# Mutational analysis of an antibody Fv modelled against an Lrp/AsnC family regulator

The target was an Lrp/AsnC family transcriptional regulator from Desulfovibrionaceae.

Target sequence: MAIIGIILHTLKDKTDEVRAKVEATDDMQVYGLHEEKYLVVVGEMPSETLEKRLEKWEKTDGVLAVYTTYVNVEDEQD

Starting Fv, numbered sequentially along each chain: VH: EVKLEESGGGLVQPGGSMKLSCVASGFKEEPPLVNWVRQSPEKGLEWVAEILSVLGLRVTYYAESVKGRFTISSDKSKRSVYLQMNNLRAEDTGIYFCSLDKYDDEYWGQGTLVTVSS VL: QAVVTQESALTTSPGETVTLTCRSSTGAVTEKHDPNWVQEKPDHLFTGLIGGTSHRNPGVPARFSGSLIGDKAALTITGAQTDDEAIYFCALRYGQIIVFGGGTKLTVL

Folding the sequences together gives this model.
Amino acid sequence: MAIIGIILHTLKDKTDEVRAKVEATDDMQVYGLHEEKYLVVVGEMPSETLEKRLEKWEKTDGVLAVYTTYVNVEDEQD
Amino acid sequence: EVKLEESGGGLVQPGGSMKLSCVASGFKEEPPLVNWVRQSPEKGLEWVAEILSVLGLRVTYYAESVKGRFTISSDKSKRSVYLQMNNLRAEDTGIYFCSLDKYDDEYWGQGTLVTVSS
Amino acid sequence: QAVVTQESALTTSPGETVTLTCRSSTGAVTEKHDPNWVQEKPDHLFTGLIGGTSHRNPGVPARFSGSLIGDKAALTITGAQTDDEAIYFCALRYGQIIVFGGGTKLTVL
């Protein structure tokens, strides 16, 4: 399992809808919202599933772009 | 009174390296989105690289024409964004601008000239 | 491999309304492309005008407006002024990739 940082660049009038979809996803958690359009999400998932998950978010209504980076798993150990 | 100031441009031979700097002042918080854009007579405006920094996450993206040769980075304490350019080619010649987006207000610097010529 | 296309040149007169367009080779331009408009004046002076299709940047005169018209993004100048003579670029986002159009040279006579 890896801890993944995700930034969802949203349309401002769709941010609440996108946030609700993230909060309905068991392995993802909203960390914060910046400038009313950058939704910062932390996910915990196998690295091999990441590409498929990102494609789903890229196709989500209200999402302009999806940005990801690995959070150092060793730094995130308990 | 937001100000962006690019620096580090100059003349360089093909295959050489150069590092550009963009210093941002007049911001209370770090701007989340910063881009390098270049302008040349042959290609007009061309997006080069992007760094997105939000709540501790930092991600970078590059135009295909520069991927593997250029690296965008930032130093939050210096309010600076950098563009490291390696293996420069004649077609990289142009005026390089940083632009940044803060609460949907887009700011541009004055540009720094990069000339790649023998 | 998206290509963004703009009129290469347009001429208008003071007081007239002029519309510049921005077309995508991939199909209709939508809000998902995050259309942005930037003005260039002499000695490479760039000013952001419009972001997010229609959001006017602070300090930009109200005569500048952005919209989607048909399959294109549009910049409309209502009541053009002589100091609006400039080159106008649009930029479209395709995920993490940004592509600029070739720019429209607007002459105000």

All structures and outcomes were computed predictions rather than experimental measurements.

## The heavy-chain loops

The first mutant carried VH Y103→F in CDR-H3, where the tyrosine lay against target E35 and hydrogen-bonded to it through the backbone. Predicted binding was essentially unchanged, and the starting Fv remained the parent sequence. Phenylalanine preserved both interactions, suggesting that the hydroxyl contributed little.

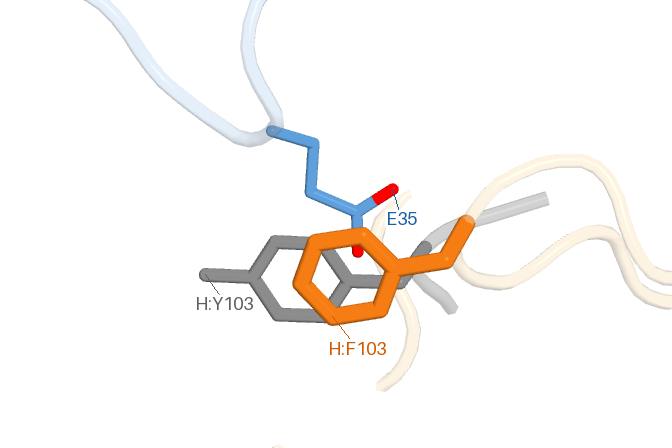
VH Y103→F is shown beside target E35, with the old side chain in gray, the new one in orange and target residues in blue. These views use one predicted model apiece and draw its polar contacts as dashes; the text counts only contacts that most of the models share.

VH P32→K replaced a CDR-H1 proline that rested on target H34, E35 and Y38. The mutation was predicted to weaken binding severely and was discarded. The complex could not be modelled with confidence, so no particular contact could be blamed.

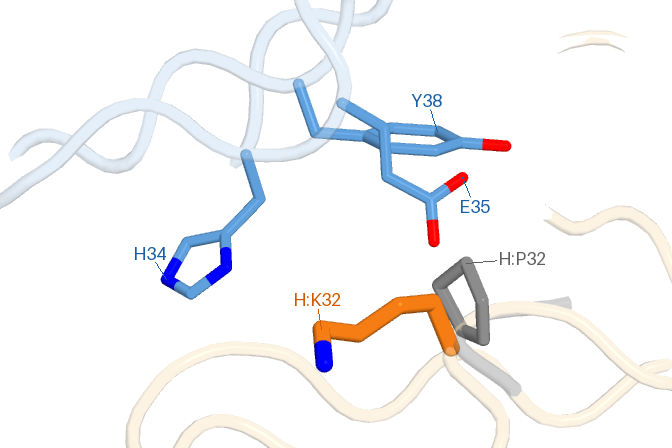
VH P32→K is shown with target H34, E35 and Y38.

In CDR-H2, VH V54→I enlarged a side chain that touched target I7, H34, Y38 and V40. This mutant matched the parent sequence in silico and was not retained. Isoleucine kept all of these neighbours except V40, and its extra carbon apparently offered no advantage.

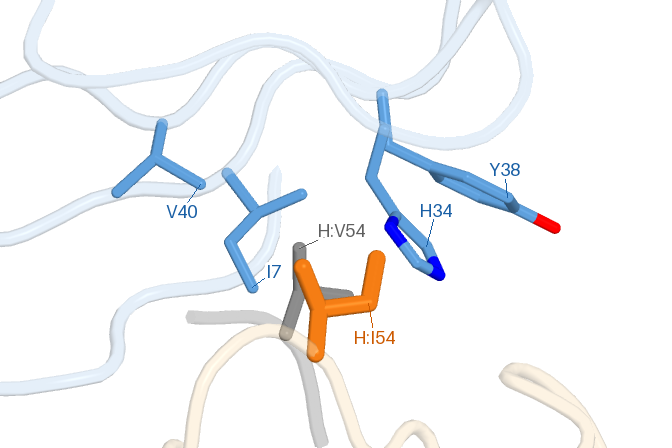
VH V54→I is shown with target I7, H34, Y38 and V40.

VH L57→A shortened a leucine of the same loop that covered target G5, I7 and V40. No appreciable change in affinity was expected, and the leucine stayed. Alanine left that nonpolar patch and contacted target T69 instead, which implied that the leucine's packing was dispensable.

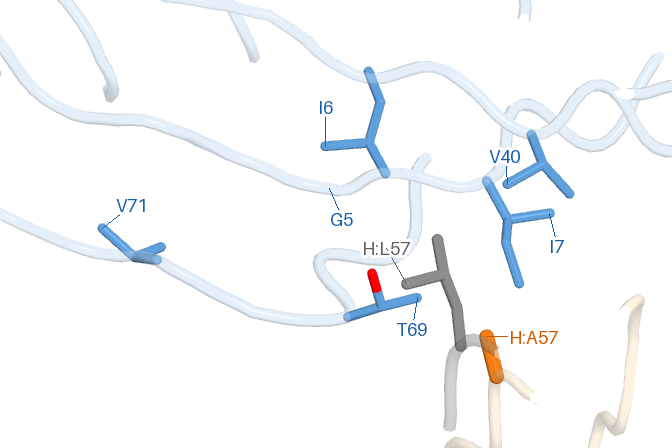
VH L57→A is shown with target G5, I7, V40 and T69.

VH P32→L/D104→Q altered both the proline against target H34, E35 and Y38 and a CDR-H3 aspartate that formed salt bridges with target K12 and K37. The pair was predicted to diminish binding and was dropped. No reliable model of the complex emerged. Losing the proline's rigidity or the aspartate's charge might have been responsible, but the effects could not be separated.

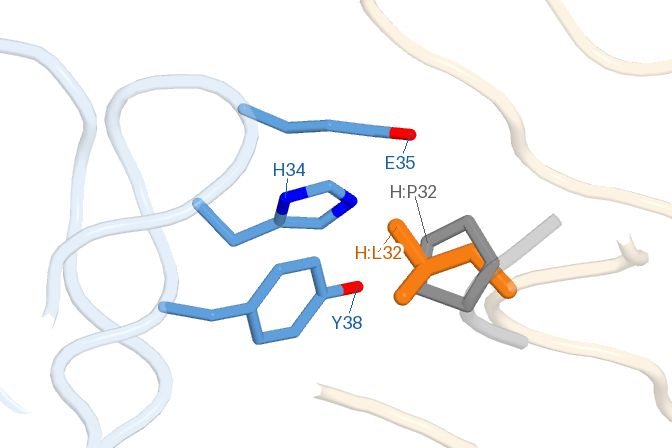
VH P32→L is shown with target H34, E35 and Y38.

VH L57→H put a polar ring in place of the leucine over target G5, I7 and V40. Computed binding stayed about level, leaving the parent sequence in place. Like alanine, histidine touched target T69 rather than the original patch, again suggesting a permissive position.

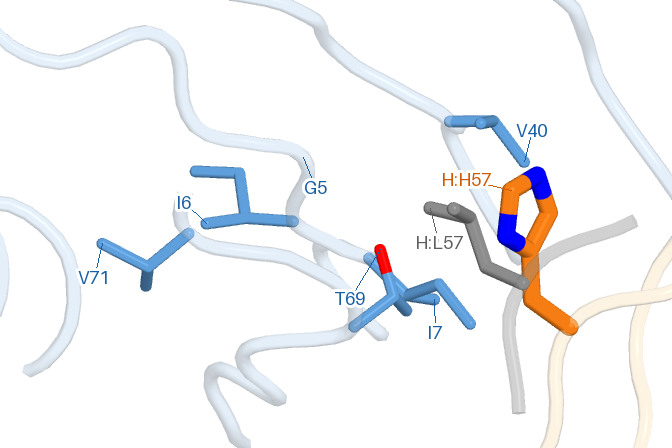
VH L57→H is shown with target G5, I7, V40 and T69.

## CDR-H3 and the light-chain loops

VH D101→E lengthened a CDR-H3 aspartate that only grazed target K37. The mutation was expected to enhance affinity greatly, and this mutant became the parent sequence. Glutamate formed a salt bridge with K37, probably because the added methylene brought the same negative charge within reach of the lysine.

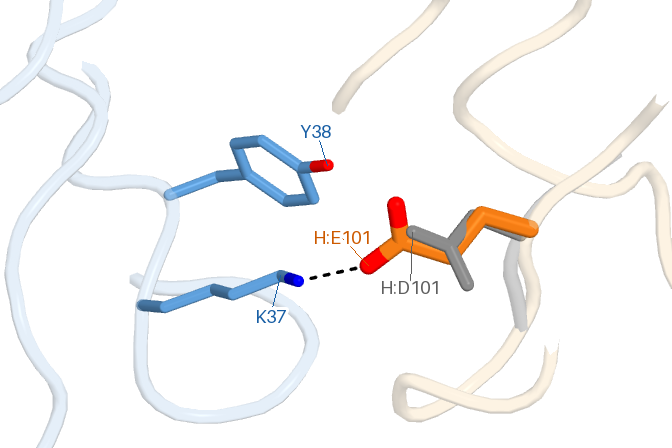
VH D101→E is shown with target K37 and Y38.

VL D34→G/R93→N changed a CDR-L1 aspartate lying against target L64 and a CDR-L3 arginine hydrogen-bonded to target Y67. The mutant underperformed in silico and was set aside. Neither new residue held a consistent contact with the target, and hydrogen bonds from VH E50 to target Y67 and from VL Q96 to the backbone of target V66 also disappeared. The smaller residues may have loosened the hold on this strand, although neither was tested alone.

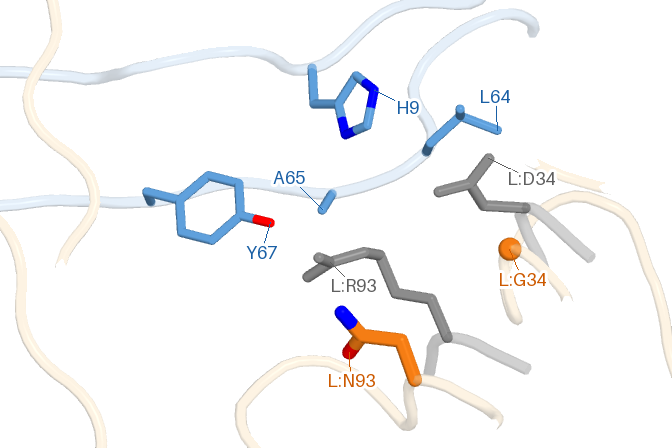
VL D34→G/R93→N is shown with target H9, L64, A65 and Y67.

VH E101→L exchanged the glutamate paired with target K37 for a nonpolar residue. This was expected to reduce affinity, so glutamate was kept. Leucine made only marginal contact with target K37 and Y38, and a new backbone hydrogen bond between VH Y103 and K37 evidently did not make up for the salt bridge. Taken with the aspartate result, this suggested that the position needed both charge and reach.

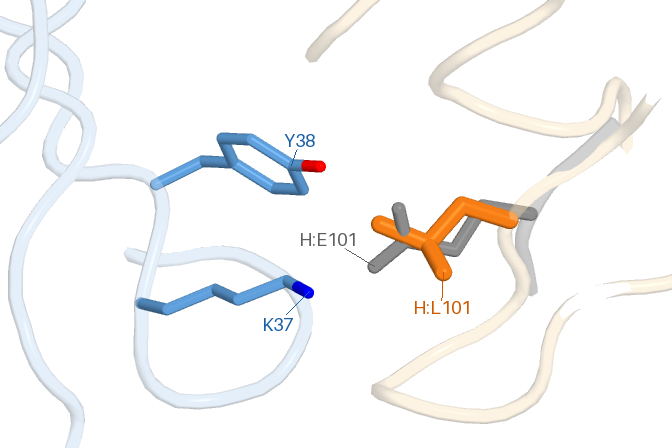
VH E101→L is shown with target K37 and Y38.

VL K32→L/G95→R replaced a CDR-L1 lysine that hydrogen-bonded to the backbone of target E58 and V63, along with a CDR-L3 glycine that scarcely reached target L64 and A65. Together they were predicted to boost binding, and both were carried forward. Leucine settled against target L11, G62 and L64, while arginine lay along target E58 and hydrogen-bonded to the backbone of E58, V63 and L64. The arginine plausibly took over the lysine's polar role as the leucine added nonpolar packing, but the gain could be assigned only to the pair.

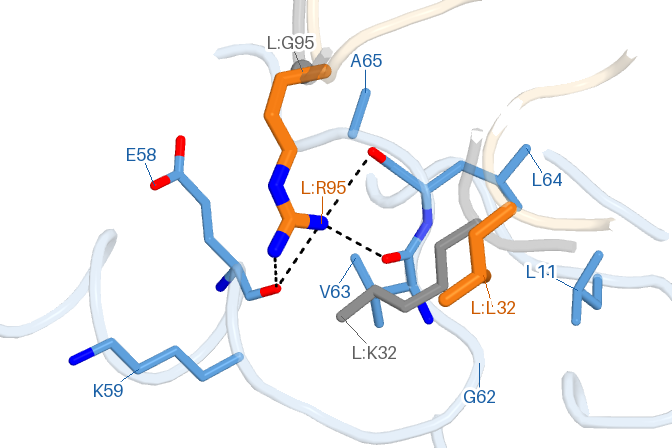
VL K32→L/G95→R is shown with target L11, E58, G62, V63, L64 and A65.

## The heavy-chain loops around target Y38

VH P32→K was examined in this newer background, again replacing the proline against target H34, E35 and Y38. This time predicted binding was about equal to that of the parent sequence, which was retained. Lysine touched only H34, while VH V54 lost target Y38 and V40 and VH V59 gained target I7. These shifts did not explain why a previously very damaging mutation was now tolerated.

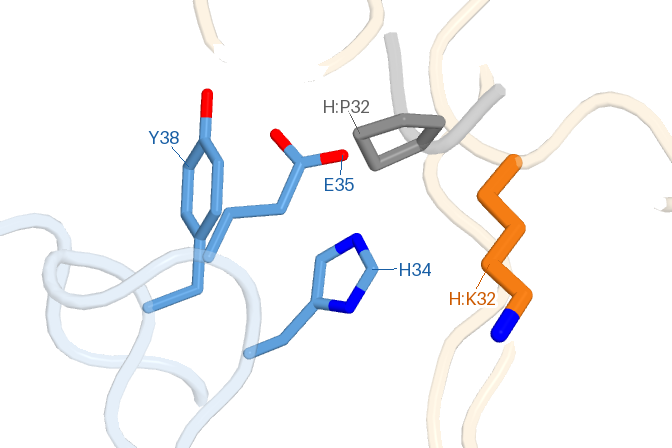
VH P32→K is shown near target H34, E35 and Y38.

VH L52→M/D104→S changed a CDR-H2 leucine in contact with target I7, Y38 and Y67, and the aspartate that bridged target K12 and K37. The combination was predicted to weaken binding and was not pursued. Methionine kept the leucine's partners, whereas serine offered only a hydrogen bond to K37. The lost salt bridges were the likelier cause, though a cost from methionine could not be excluded.

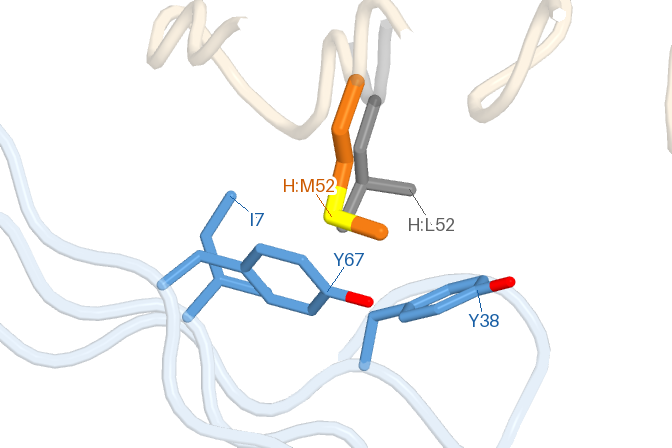
VH L52→M is shown with target I7, Y38 and Y67.

VH L52→V trimmed the same leucine beside target I7, Y38 and Y67. The mutant outperformed the parent sequence in silico and replaced it. Valine touched only Y67, but VH L33 now met target Y38, and VH K102 recovered a salt bridge to target E35 seen in the starting Fv. Meanwhile, VH P32 lost contact with target H34, and VH E50 lost its hydrogen bond to Y67. The shorter side chain may have let the neighbouring loops seat more favorably.

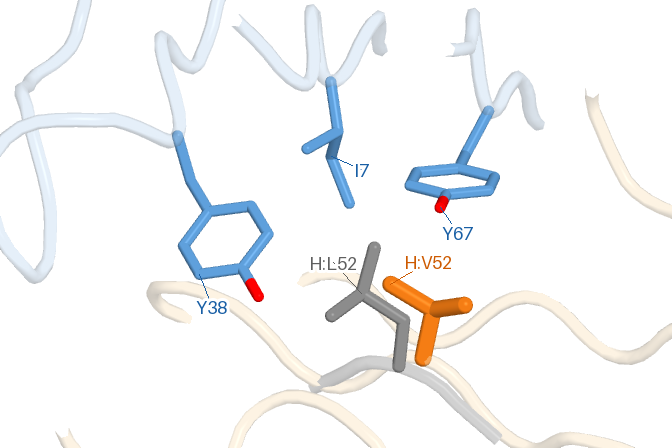
VH L52→V is shown with target I7, Y38 and Y67.

## Loops of both chains

VH Y103→N/VL L32→K replaced the tyrosine on target E35 and the leucine on target L11, G62 and L64. Affinity was expected to remain much the same, and neither mutation was adopted. Asparagine kept the backbone hydrogen bond to E35 without the ring's packing, and lysine bonded to the backbone of target E58, T60 and V63. Polar contacts may have substituted for nonpolar ones at VL 32, though opposing effects of the two mutations were also possible.

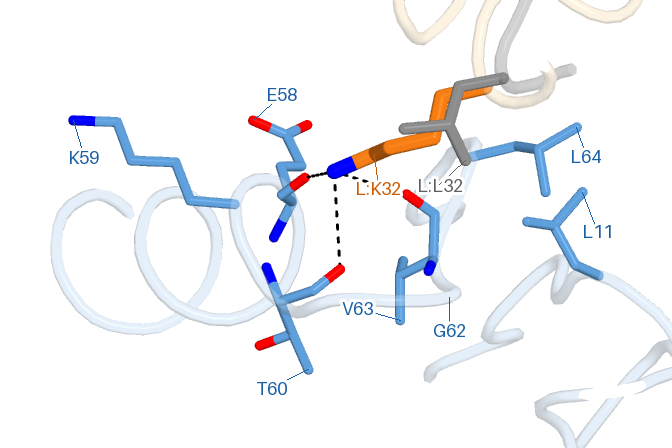
VL L32→K is shown with target L11, E58, T60, G62, V63 and L64.

VH L57→F introduced an aromatic ring where leucine touched target G5, I7 and V40. The change was neutral in silico and was not kept. Phenylalanine held those contacts and extended to target Y31, V42 and T69. As with alanine and histidine, the amount of surface covered here seemed to matter little.

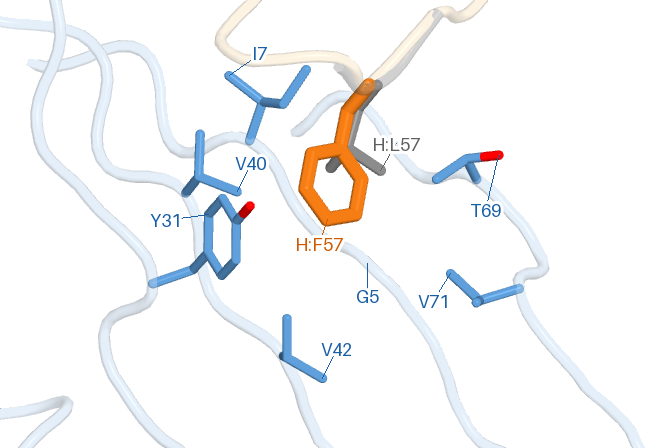
VH L57→F is shown with target G5, I7, Y31, V40, V42 and T69.

VH Y103→F/VL R95→Y altered the tyrosine on target E35 and the arginine, which in this parent sequence simply rested against target E58. Modelled binding hardly moved, so the parent sequence stood. Both new residues reproduced the old contacts, and VH E101 gained a hydrogen bond to target Y38. A positive charge at VL 95 thus appeared unnecessary in this background.

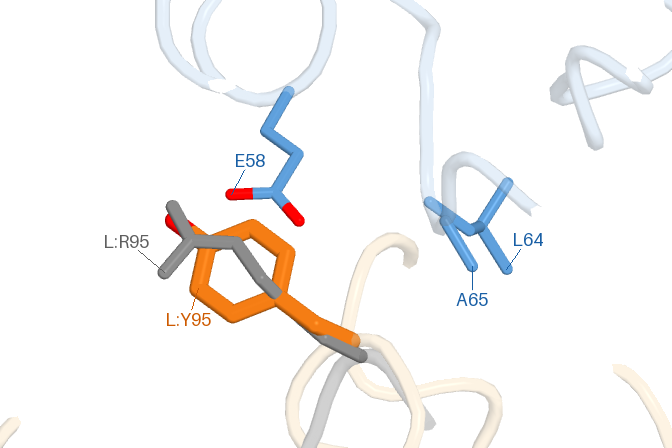
VL R95→Y is shown with target E58, L64 and A65.

## The whole interface

The best design combined VH L52→V/D101→E with VL K32→L/G95→R, which together were predicted to strengthen binding greatly over the starting Fv. Its interface was modelled with confidence.

Final Fv: VH: EVKLEESGGGLVQPGGSMKLSCVASGFKEEPPLVNWVRQSPEKGLEWVAEIVSVLGLRVTYYAESVKGRFTISSDKSKRSVYLQMNNLRAEDTGIYFCSLEKYDDEYWGQGTLVTVSS VL: QAVVTQESALTTSPGETVTLTCRSSTGAVTELHDPNWVQEKPDHLFTGLIGGTSHRNPGVPARFSGSLIGDKAALTITGAQTDDEAIYFCALRYRQIIVFGGGTKLTVL

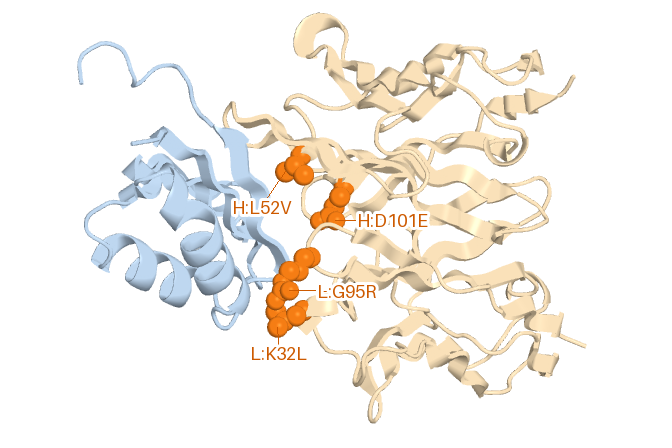
The final complex is shown with the target in pale blue, the Fv in pale orange and the side chains that differ from the start as orange spheres.

The predictions favored a CDR-H3 that complemented the target's charges: glutamate at VH 101 reaching target K37, aspartate at VH 104 bridging target K12 and K37, and lysine at VH 102 facing target E35. They also favored nonpolar CDR-H2 residues over the target's strands, with a compact valine at VH 52 against target Y67, and VH V54 and L55 against target H34 and V40. On the light chain, leucine at VL 32 and arginine at VL 95 were favored as a pair around target L11, E58 and L64, although neither seemed irreplaceable. VH 57 and VH 103 accepted varied side chains without predicted gain.

The changes to avoid, according to the models, were a shorter or nonpolar residue at VH 101 and, on the evidence of double mutants only, neutralizing VH D104 or shrinking VL D34 and R93 together. Proline remained the safer residue at VH 32, where the cost of lysine depended on the rest of the sequence.